# Designing a minibinder against a PA2169 family protein

The target is a PA2169 family four-helix-bundle protein from Erysipelotrichaceae.

Target sequence: MSECAKALNQLLKGTHMGATLFEDLEVKVKDEKLKQLIDDCLKRLRKHEELLSHHVEQMQEAPSEDGGFFGAISELGAMMRQAVLDDEQDLVQECMKYMESAIKALNQFEQKQLIMEPMVQRSLYYMRDDYMIIYHSFHQYALLHAN

Starting binder sequence: SEEEVMAGLTEEQSRFVAEKLVEKFPDGDPEEFLEAVMFVLVAVRGRSPFEELSPEEAEYFLRLFEEAR

In silico complex, binder last:
Amino acid sequence: MSECAKALNQLLKGTHMGATLFEDLEVKVKDEKLKQLIDDCLKRLRKHEELLSHHVEQMQEAPSEDGGFFGAISELGAMMRQAVLDDEQDLVQECMKYMESAIKALNQFEQKQLIMEPMVQRSLYYMRDDYMIIYHSFHQYALLHAN
Amino acid sequence: SEEEVMAGLTEEQSRFVAEKLVEKFPDGDPEEFLEAVMFVLVAVRGRSPFEELSPEEAEYFLRLFEEAR
Repeated sequence: MSECAKALNQLLKGTHMGATLFEDLEVKVKDEKLKQLIDDCLKRLRKHEELLSHHVEQMQEAPSEDGGFFGAISELGAMMRQAVLDDEQDLVQECMKYMESAIKALNQFEQKQLIMEPMVQRSLYYMRDDYMIIYHSFHQYALLHAN
Repeated sequence: SEEEVMAGLTEEQSRFVAEKLVEKFPDGDPEEFLEAVMFVLVAVRGRSPFEELSPEEAEYFLRLFEEAR
């Protein structure tokens, strides 16, 4: 597997985990405004999964699959948490943390300066812009609902 | 209290994770097990989902996986 395909699959794996995380958070959130922001974010993550999978397939490599473990592990994560995440401020901070991690991952990928098709590069810029916009929306929510 | 911590989990927590994963996925291979551990770290300790386990971390959890089988 080429260095570029390996790096795209690592981004894809992190995006799969993000989609699972946001699905879990959406179920827990009670505030309709935050729930809508999470749903919008999840829809964008699904598009990012499609883009990354397509590019890996175009390189004649197998895209990373979301593992069968992720949905089944939700209960295990809950059993291990010593604090319940049911405060909207805690939930939005989790959302922001994922976006920061995603932006950092894309910046680190760009620093590798790998040779790639222009369409792949445009997809990565599109994804980074999405993450920055989504981060801003969560941050505005956190500020407007701070006491 | 003195706690042994690997990847942000105590040894007791790590064994609990390994035992539950073996129970749920008895035919899981080492790679699948480590991906499941990574997801637990993301969900429980806020680990970046874009990172990989270090070789030391992977060896530690694989050892617990074998002990739980």

All structures here are computed models, so every effect on binding is a prediction rather than a measurement.

## The loop after the binder's second helix

The first variant, p.Phe50Asp, replaces a binder loop residue whose ring lies against target Leu11, Gly14, Tyr98, Ser101, Ala102 and Ala105. Predicted binding is far weaker than for the starting design, which remains the current lead. No reliable pose emerges, probably because a short, charged carboxylate is costly to bury in this largely nonpolar patch.

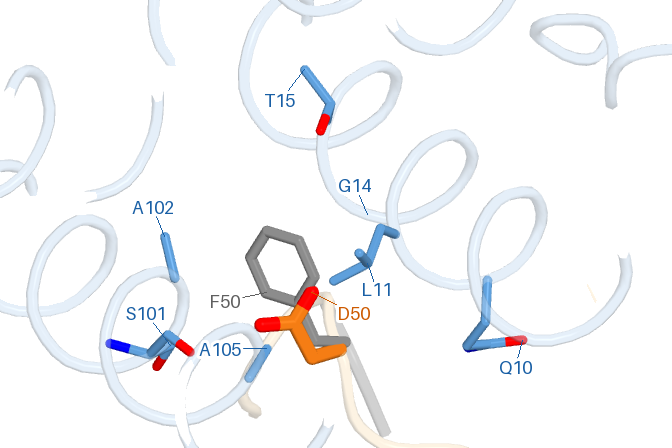
The p.Phe50Asp site near target Leu11, Gly14 and Ala105, with the old side chain gray, the new one orange and target residues blue. The close-ups each come from a single predicted structure, whose polar contacts are dashed; the text counts only contacts that most of the models share.

Next door, p.Glu51Pro changes a residue that only grazes target Gln10. The variant ranks about the same and is not kept. The pose shifts and the proline brushes target Gln108 instead, suggesting that neither side chain contributes much.

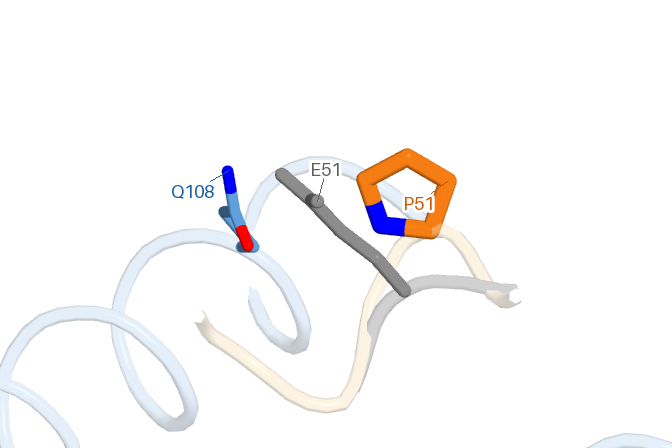
The p.Glu51Pro substitution beside target Gln108.

## The second helix and its neighboring loop

In the binder's second helix, p.Phe39Trp enlarges a ring that contacts target Met17, Thr20, Phe70 and Ile73. Predicted binding is stronger, and this variant becomes the current lead. In a shifted pose, the tryptophan keeps target Met17 and Ile73 and reaches Gln10, Lys13 and Gly14. Its broader ring may cover this surface better, though new backbone hydrogen bonds from the binder's loop to target Gln10 and Lys104 could also help.

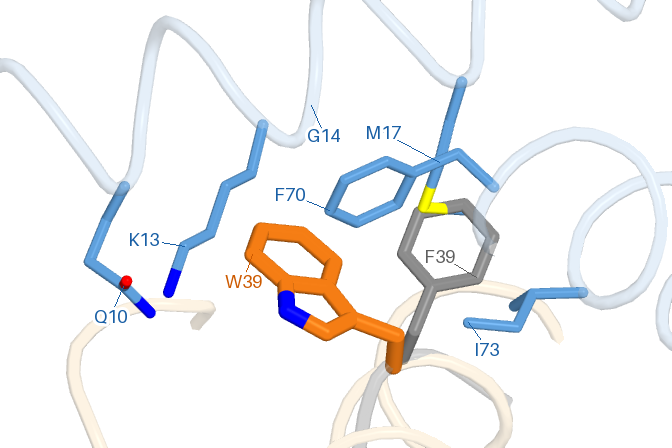
The p.Phe39Trp substitution among target Gln10, Lys13, Gly14, Met17, Phe70 and Ile73.

Binder Phe50 now rests against target Ala7, Gln10, Leu11, Gln108, Phe109 and Lys112, and p.Phe50Leu puts a smaller hydrophobic group there. It ranks worse. Leucine gains target Ala105 but loses Ala7 and Lys112, so spanning this site seems to require the ring's reach.

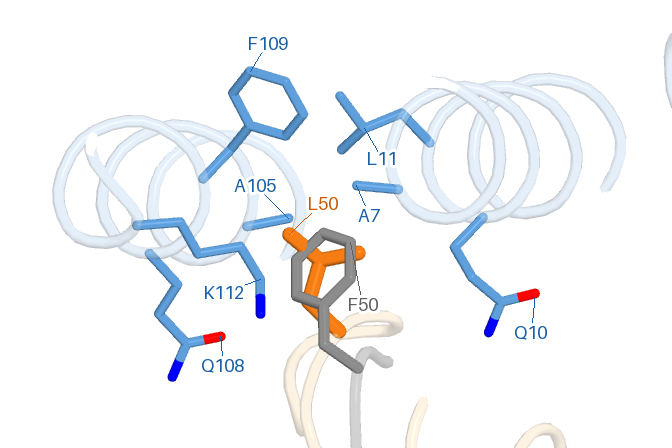
Target Ala7, Leu11, Phe109 and Lys112 around p.Phe50Leu.

Back on the second helix, p.Glu35Arg reverses the charge of a residue that forms a salt bridge with target Lys13. Predicted binding is far weaker, and the binder cannot be placed with confidence. The likely cause is that an attractive pair gives way to two positive charges.

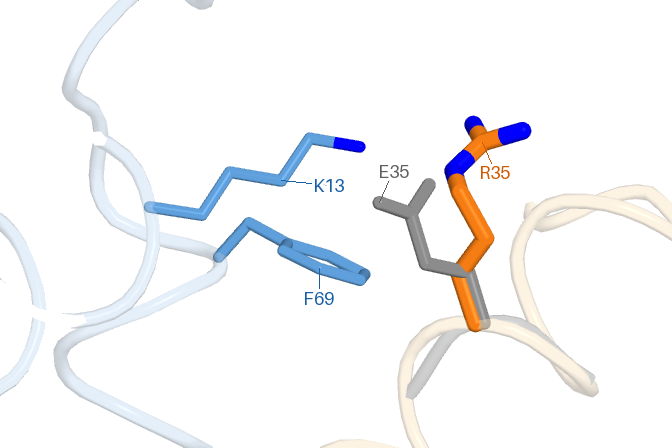
The p.Glu35Arg site with target Lys13 and Phe69.

The substitution p.Ala43Val adds bulk at a second-helix position whose contact is a backbone hydrogen bond to target Arg81. This variant ranks far better and becomes the current lead, carrying Trp39 with it. Valine trades that bond for packing against target Met17, while binder Trp39 gains target Phe69 and binder Gly46 gains a backbone hydrogen bond to target Ser101. A compact, branched side chain plausibly fills space that alanine leaves empty.

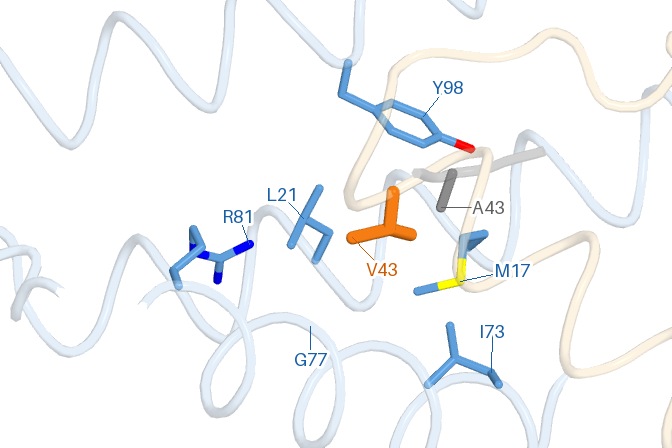
The p.Ala43Val substitution among target Met17, Leu21, Ile73, Arg81 and Tyr98.

One helical turn earlier, p.Val40Ile lengthens a side chain that touches target Ile73 and Leu76. The result ranks worse. Isoleucine keeps both partners and adds target Met80, but binder Val43 loses target Met17 and binder Trp39 loses target Phe69. The extra carbon may nudge its neighbors out of more useful positions.

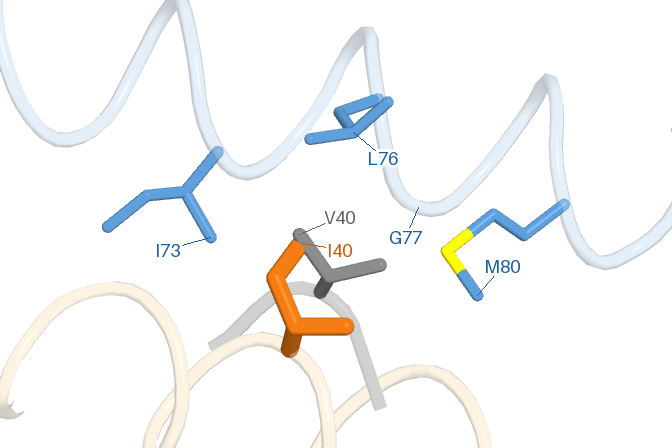
Target Ile73, Leu76, Gly77 and Met80 around p.Val40Ile.

On the same helix, p.Val42Ala trims a residue in glancing contact with target Tyr98 and Ser101. Predicted binding is far weaker. Alanine has no consistent partner, and the binder's loop loses contacts at target Ser101 and Lys104. Despite touching little itself, the valine may help position that loop.

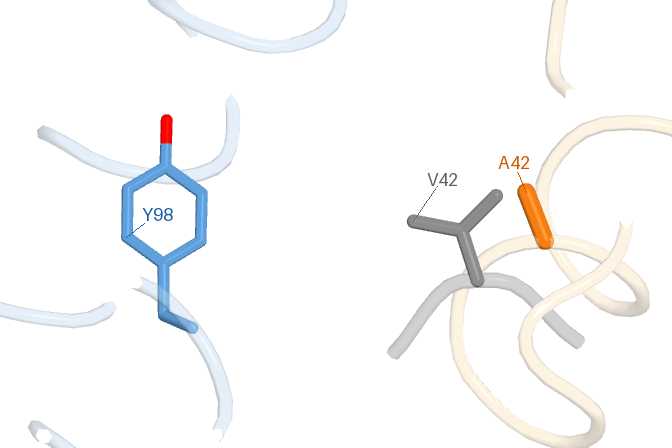
The p.Val42Ala substitution next to target Tyr98.

With p.Val43Arg, a long, charged side chain replaces the valine lying against target Met17. This variant ranks far worse. The pose shifts, and arginine forms a salt bridge with target Asp24 but also approaches the positive Lys28. Binder Trp39 leaves target Lys13 and Gly14. Repulsion and disturbed packing probably outweigh the new ion pair.

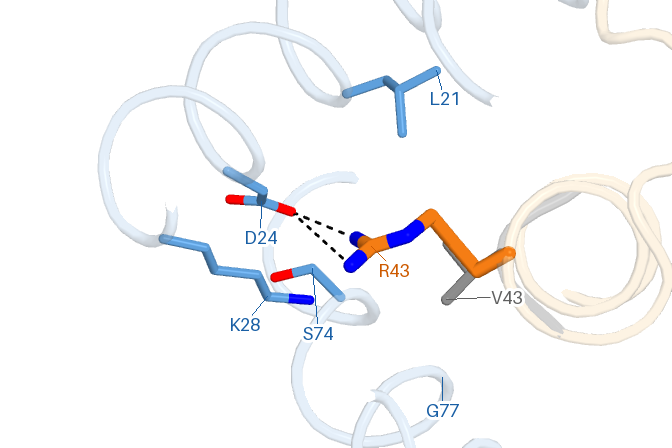
The p.Val43Arg site with target Leu21, Asp24 and Lys28.

## The face that meets target Ile73, Leu76 and Met80

In the loop before the binder's first helix, p.Leu9Ile reshapes a side chain resting on target Met80. Predicted binding is weaker. Isoleucine still touches that methionine, while the bond from binder Gly46 to target Ser101 disappears. The local contacts do not explain the result.

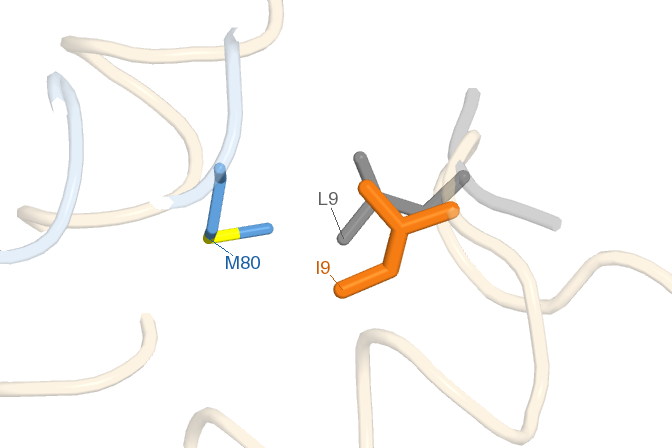
The p.Leu9Ile substitution beside target Met80.

Returning to the second helix, p.Val43Phe offers an aromatic ring where valine meets target Met17. It ranks worse than the current lead. The ring touches target Met17, Ile73 and Tyr98, and the backbone bond to Arg81 returns, yet binder Trp39 loses target Phe69 and binder Val40 loses target Ile73. Phenylalanine appears too large to fit without disturbing its neighbors.

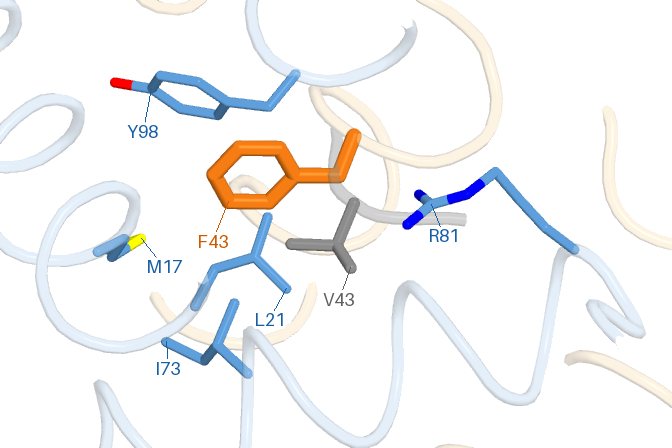
Target Met17, Ile73, Arg81 and Tyr98 around p.Val43Phe.

On the first helix, p.Lys20Met removes the charge from a side chain lying against target Leu76. Predicted binding is far weaker. Methionine keeps that contact, but binder Leu9, Trp39 and Val40 lose target Met80, Phe69 and Leu76, respectively. Lysine may suit this position because its carbon chain can pack while its charged tip stays in water.

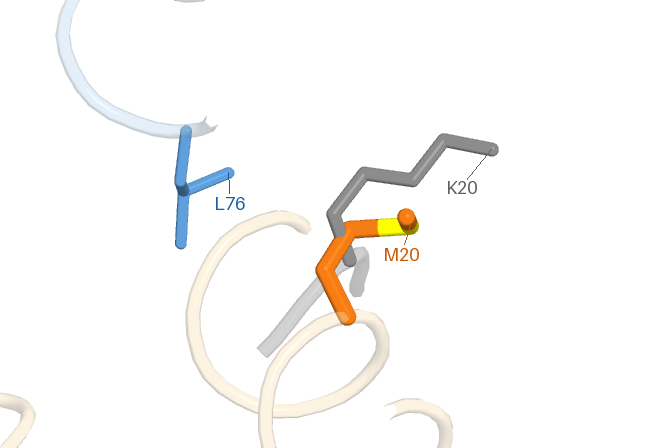
The p.Lys20Met substitution alongside target Leu76.

The adjacent substitution, p.Leu21Ile, moves the branch point of another side chain that contacts target Leu76. The variant ranks far worse. Isoleucine only skims that partner, and binder Trp39 and the loop after the second helix also lose contacts. Branching nearer the backbone probably fits less well, even with the same side-chain volume.

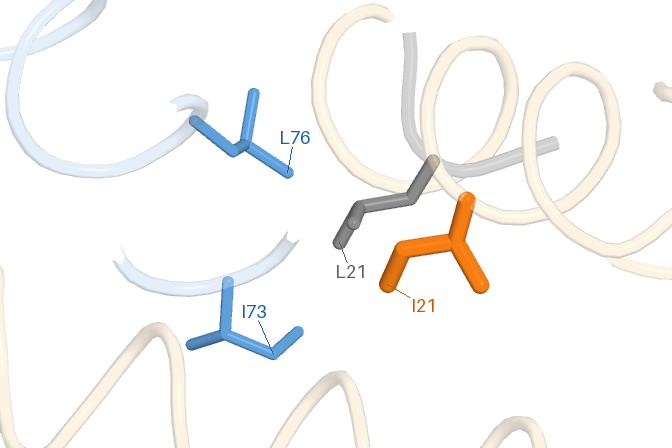
The p.Leu21Ile site with target Ile73 and Leu76.

## The end of the second helix and the loop beyond

The substitution p.Phe50Tyr adds a hydroxyl to the ring nestled among target Ala7, Gln10, Leu11, Ala105, Gln108, Phe109 and Lys112. Predicted binding is far weaker. Tyrosine forms a hydrogen bond with the backbone of target Ala7 but loses Gln108, and binder Gly46, Ser48 and Pro49 all give up contacts. Accommodating the hydroxyl may displace the loop at a cost the new bond cannot repay.

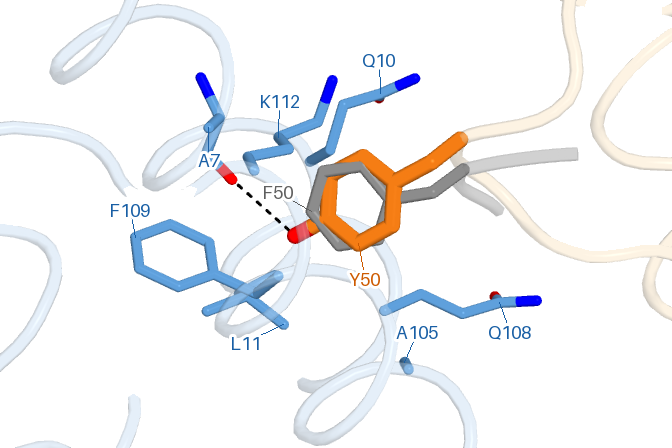
The p.Phe50Tyr substitution among target Ala7, Leu11, Gln108 and Phe109.

In p.Val42Trp, a large ring replaces the second-helix valine that lightly touches target Tyr98 and Ser101. This ranks far worse. Tryptophan packs against both, plus target Gly14 and Met17, while binder Pro49 loses its packing on target Gln10. These contacts hardly account for so large a drop, though crowding is possible. Since alanine also fares poorly, the position seems to favor an intermediate size.

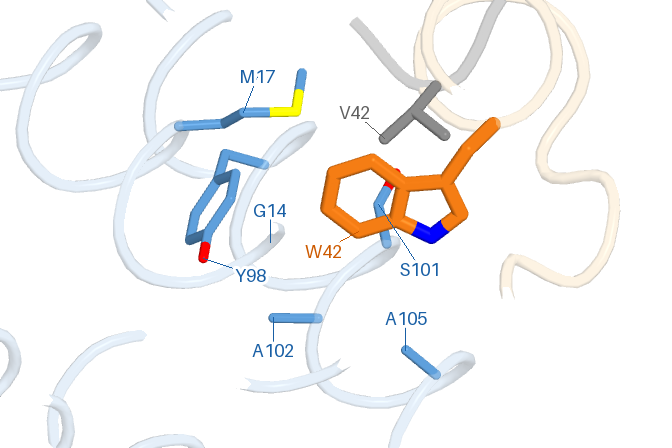
Target Gly14, Met17, Tyr98 and Ser101 around p.Val42Trp.

In the loop, p.Pro49Asp replaces a residue that lies against target Gln10 and Ala105 and makes a backbone hydrogen bond to that glutamine. Predicted binding is essentially unchanged, and the current lead stays. Aspartate keeps the backbone bond and exchanges the packing for another hydrogen bond to target Gln10, apparently an even trade.

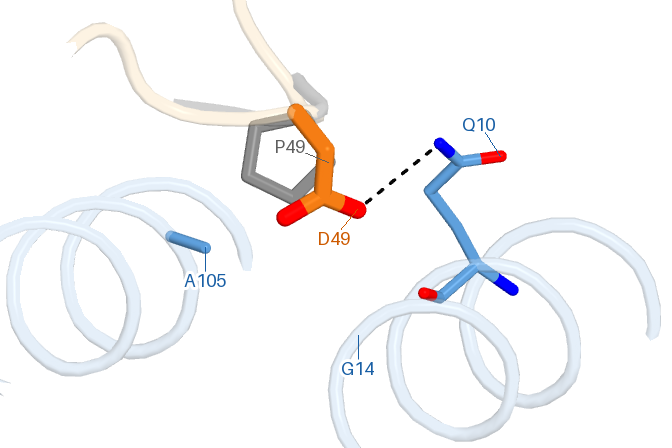
The p.Pro49Asp site with target Gln10, Gly14 and Ala105.

The substitution p.Gly46Asn adds a side chain to a loop residue with backbone hydrogen bonds to target Ser101 and Lys104. The variant ranks far worse. Of those bonds, only the one to Lys104 survives, and binder Ser48 and Pro49 lose packing. Glycine's small size and backbone freedom probably let the loop settle closely against the target.

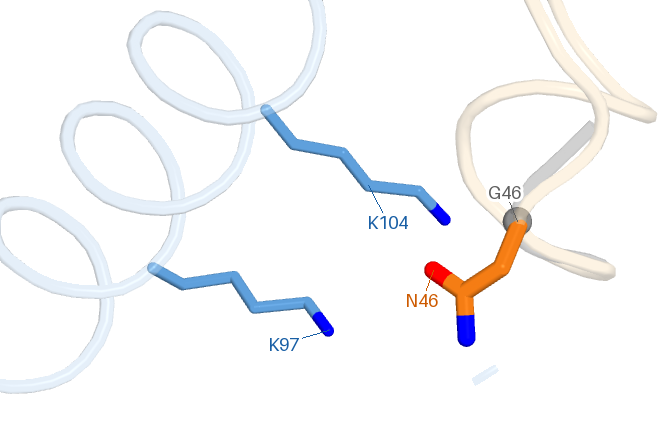
The p.Gly46Asn substitution near target Lys97 and Lys104.

## The interface as a whole

The best design carries p.Phe39Trp and p.Ala43Val. It ranks far better than the start, and its interface is predicted with confidence.

Final binder sequence: SEEEVMAGLTEEQSRFVAEKLVEKFPDGDPEEFLEAVMWVLVVVRGRSPFEELSPEEAEYFLRLFEEAR

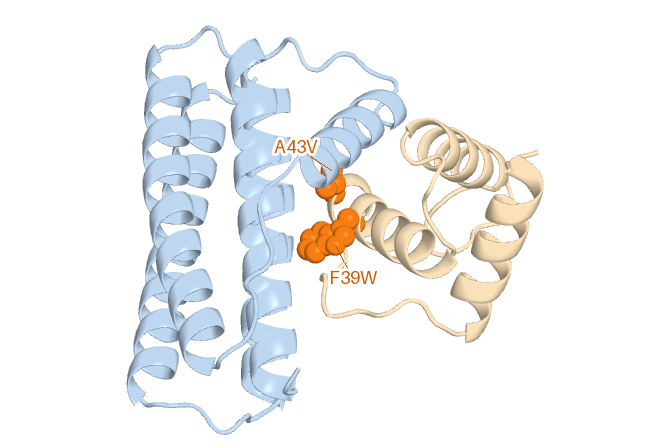
The final complex, with the target pale blue, the binder pale orange and the side chains that differ from the start as orange spheres.

The predictions favor a closely fitted hydrophobic face on the binder's second helix. This means a broad ring, Trp39, over target Lys13, Gly14, Met17, Phe69 and Ile73, with compact valines at binder positions 40, 42 and 43. Alongside it, they favor keeping binder Leu9 against target Met80, and binder Lys20 and Leu21 against target Leu76. Binder Phe16, Val17 and Phe25 also pack on this side of the target, although no variant tests them.

In the binder's loop, the models prefer glycine at position 46 and phenylalanine at position 50, while position 49 tolerates aspartate and position 51, tested in the starting design, tolerates proline. They also favor the acidic binder Glu35 opposite target Lys13.

The predictions disfavor arginine at binder positions 35 and 43, polar or smaller replacements at 50, trimming at 42, and anything bulkier than valine among those tried at 40, 42 and 43. Added contacts at one residue often come with losses elsewhere, so the favored side chain is usually one that fills its site and leaves its neighbors seated.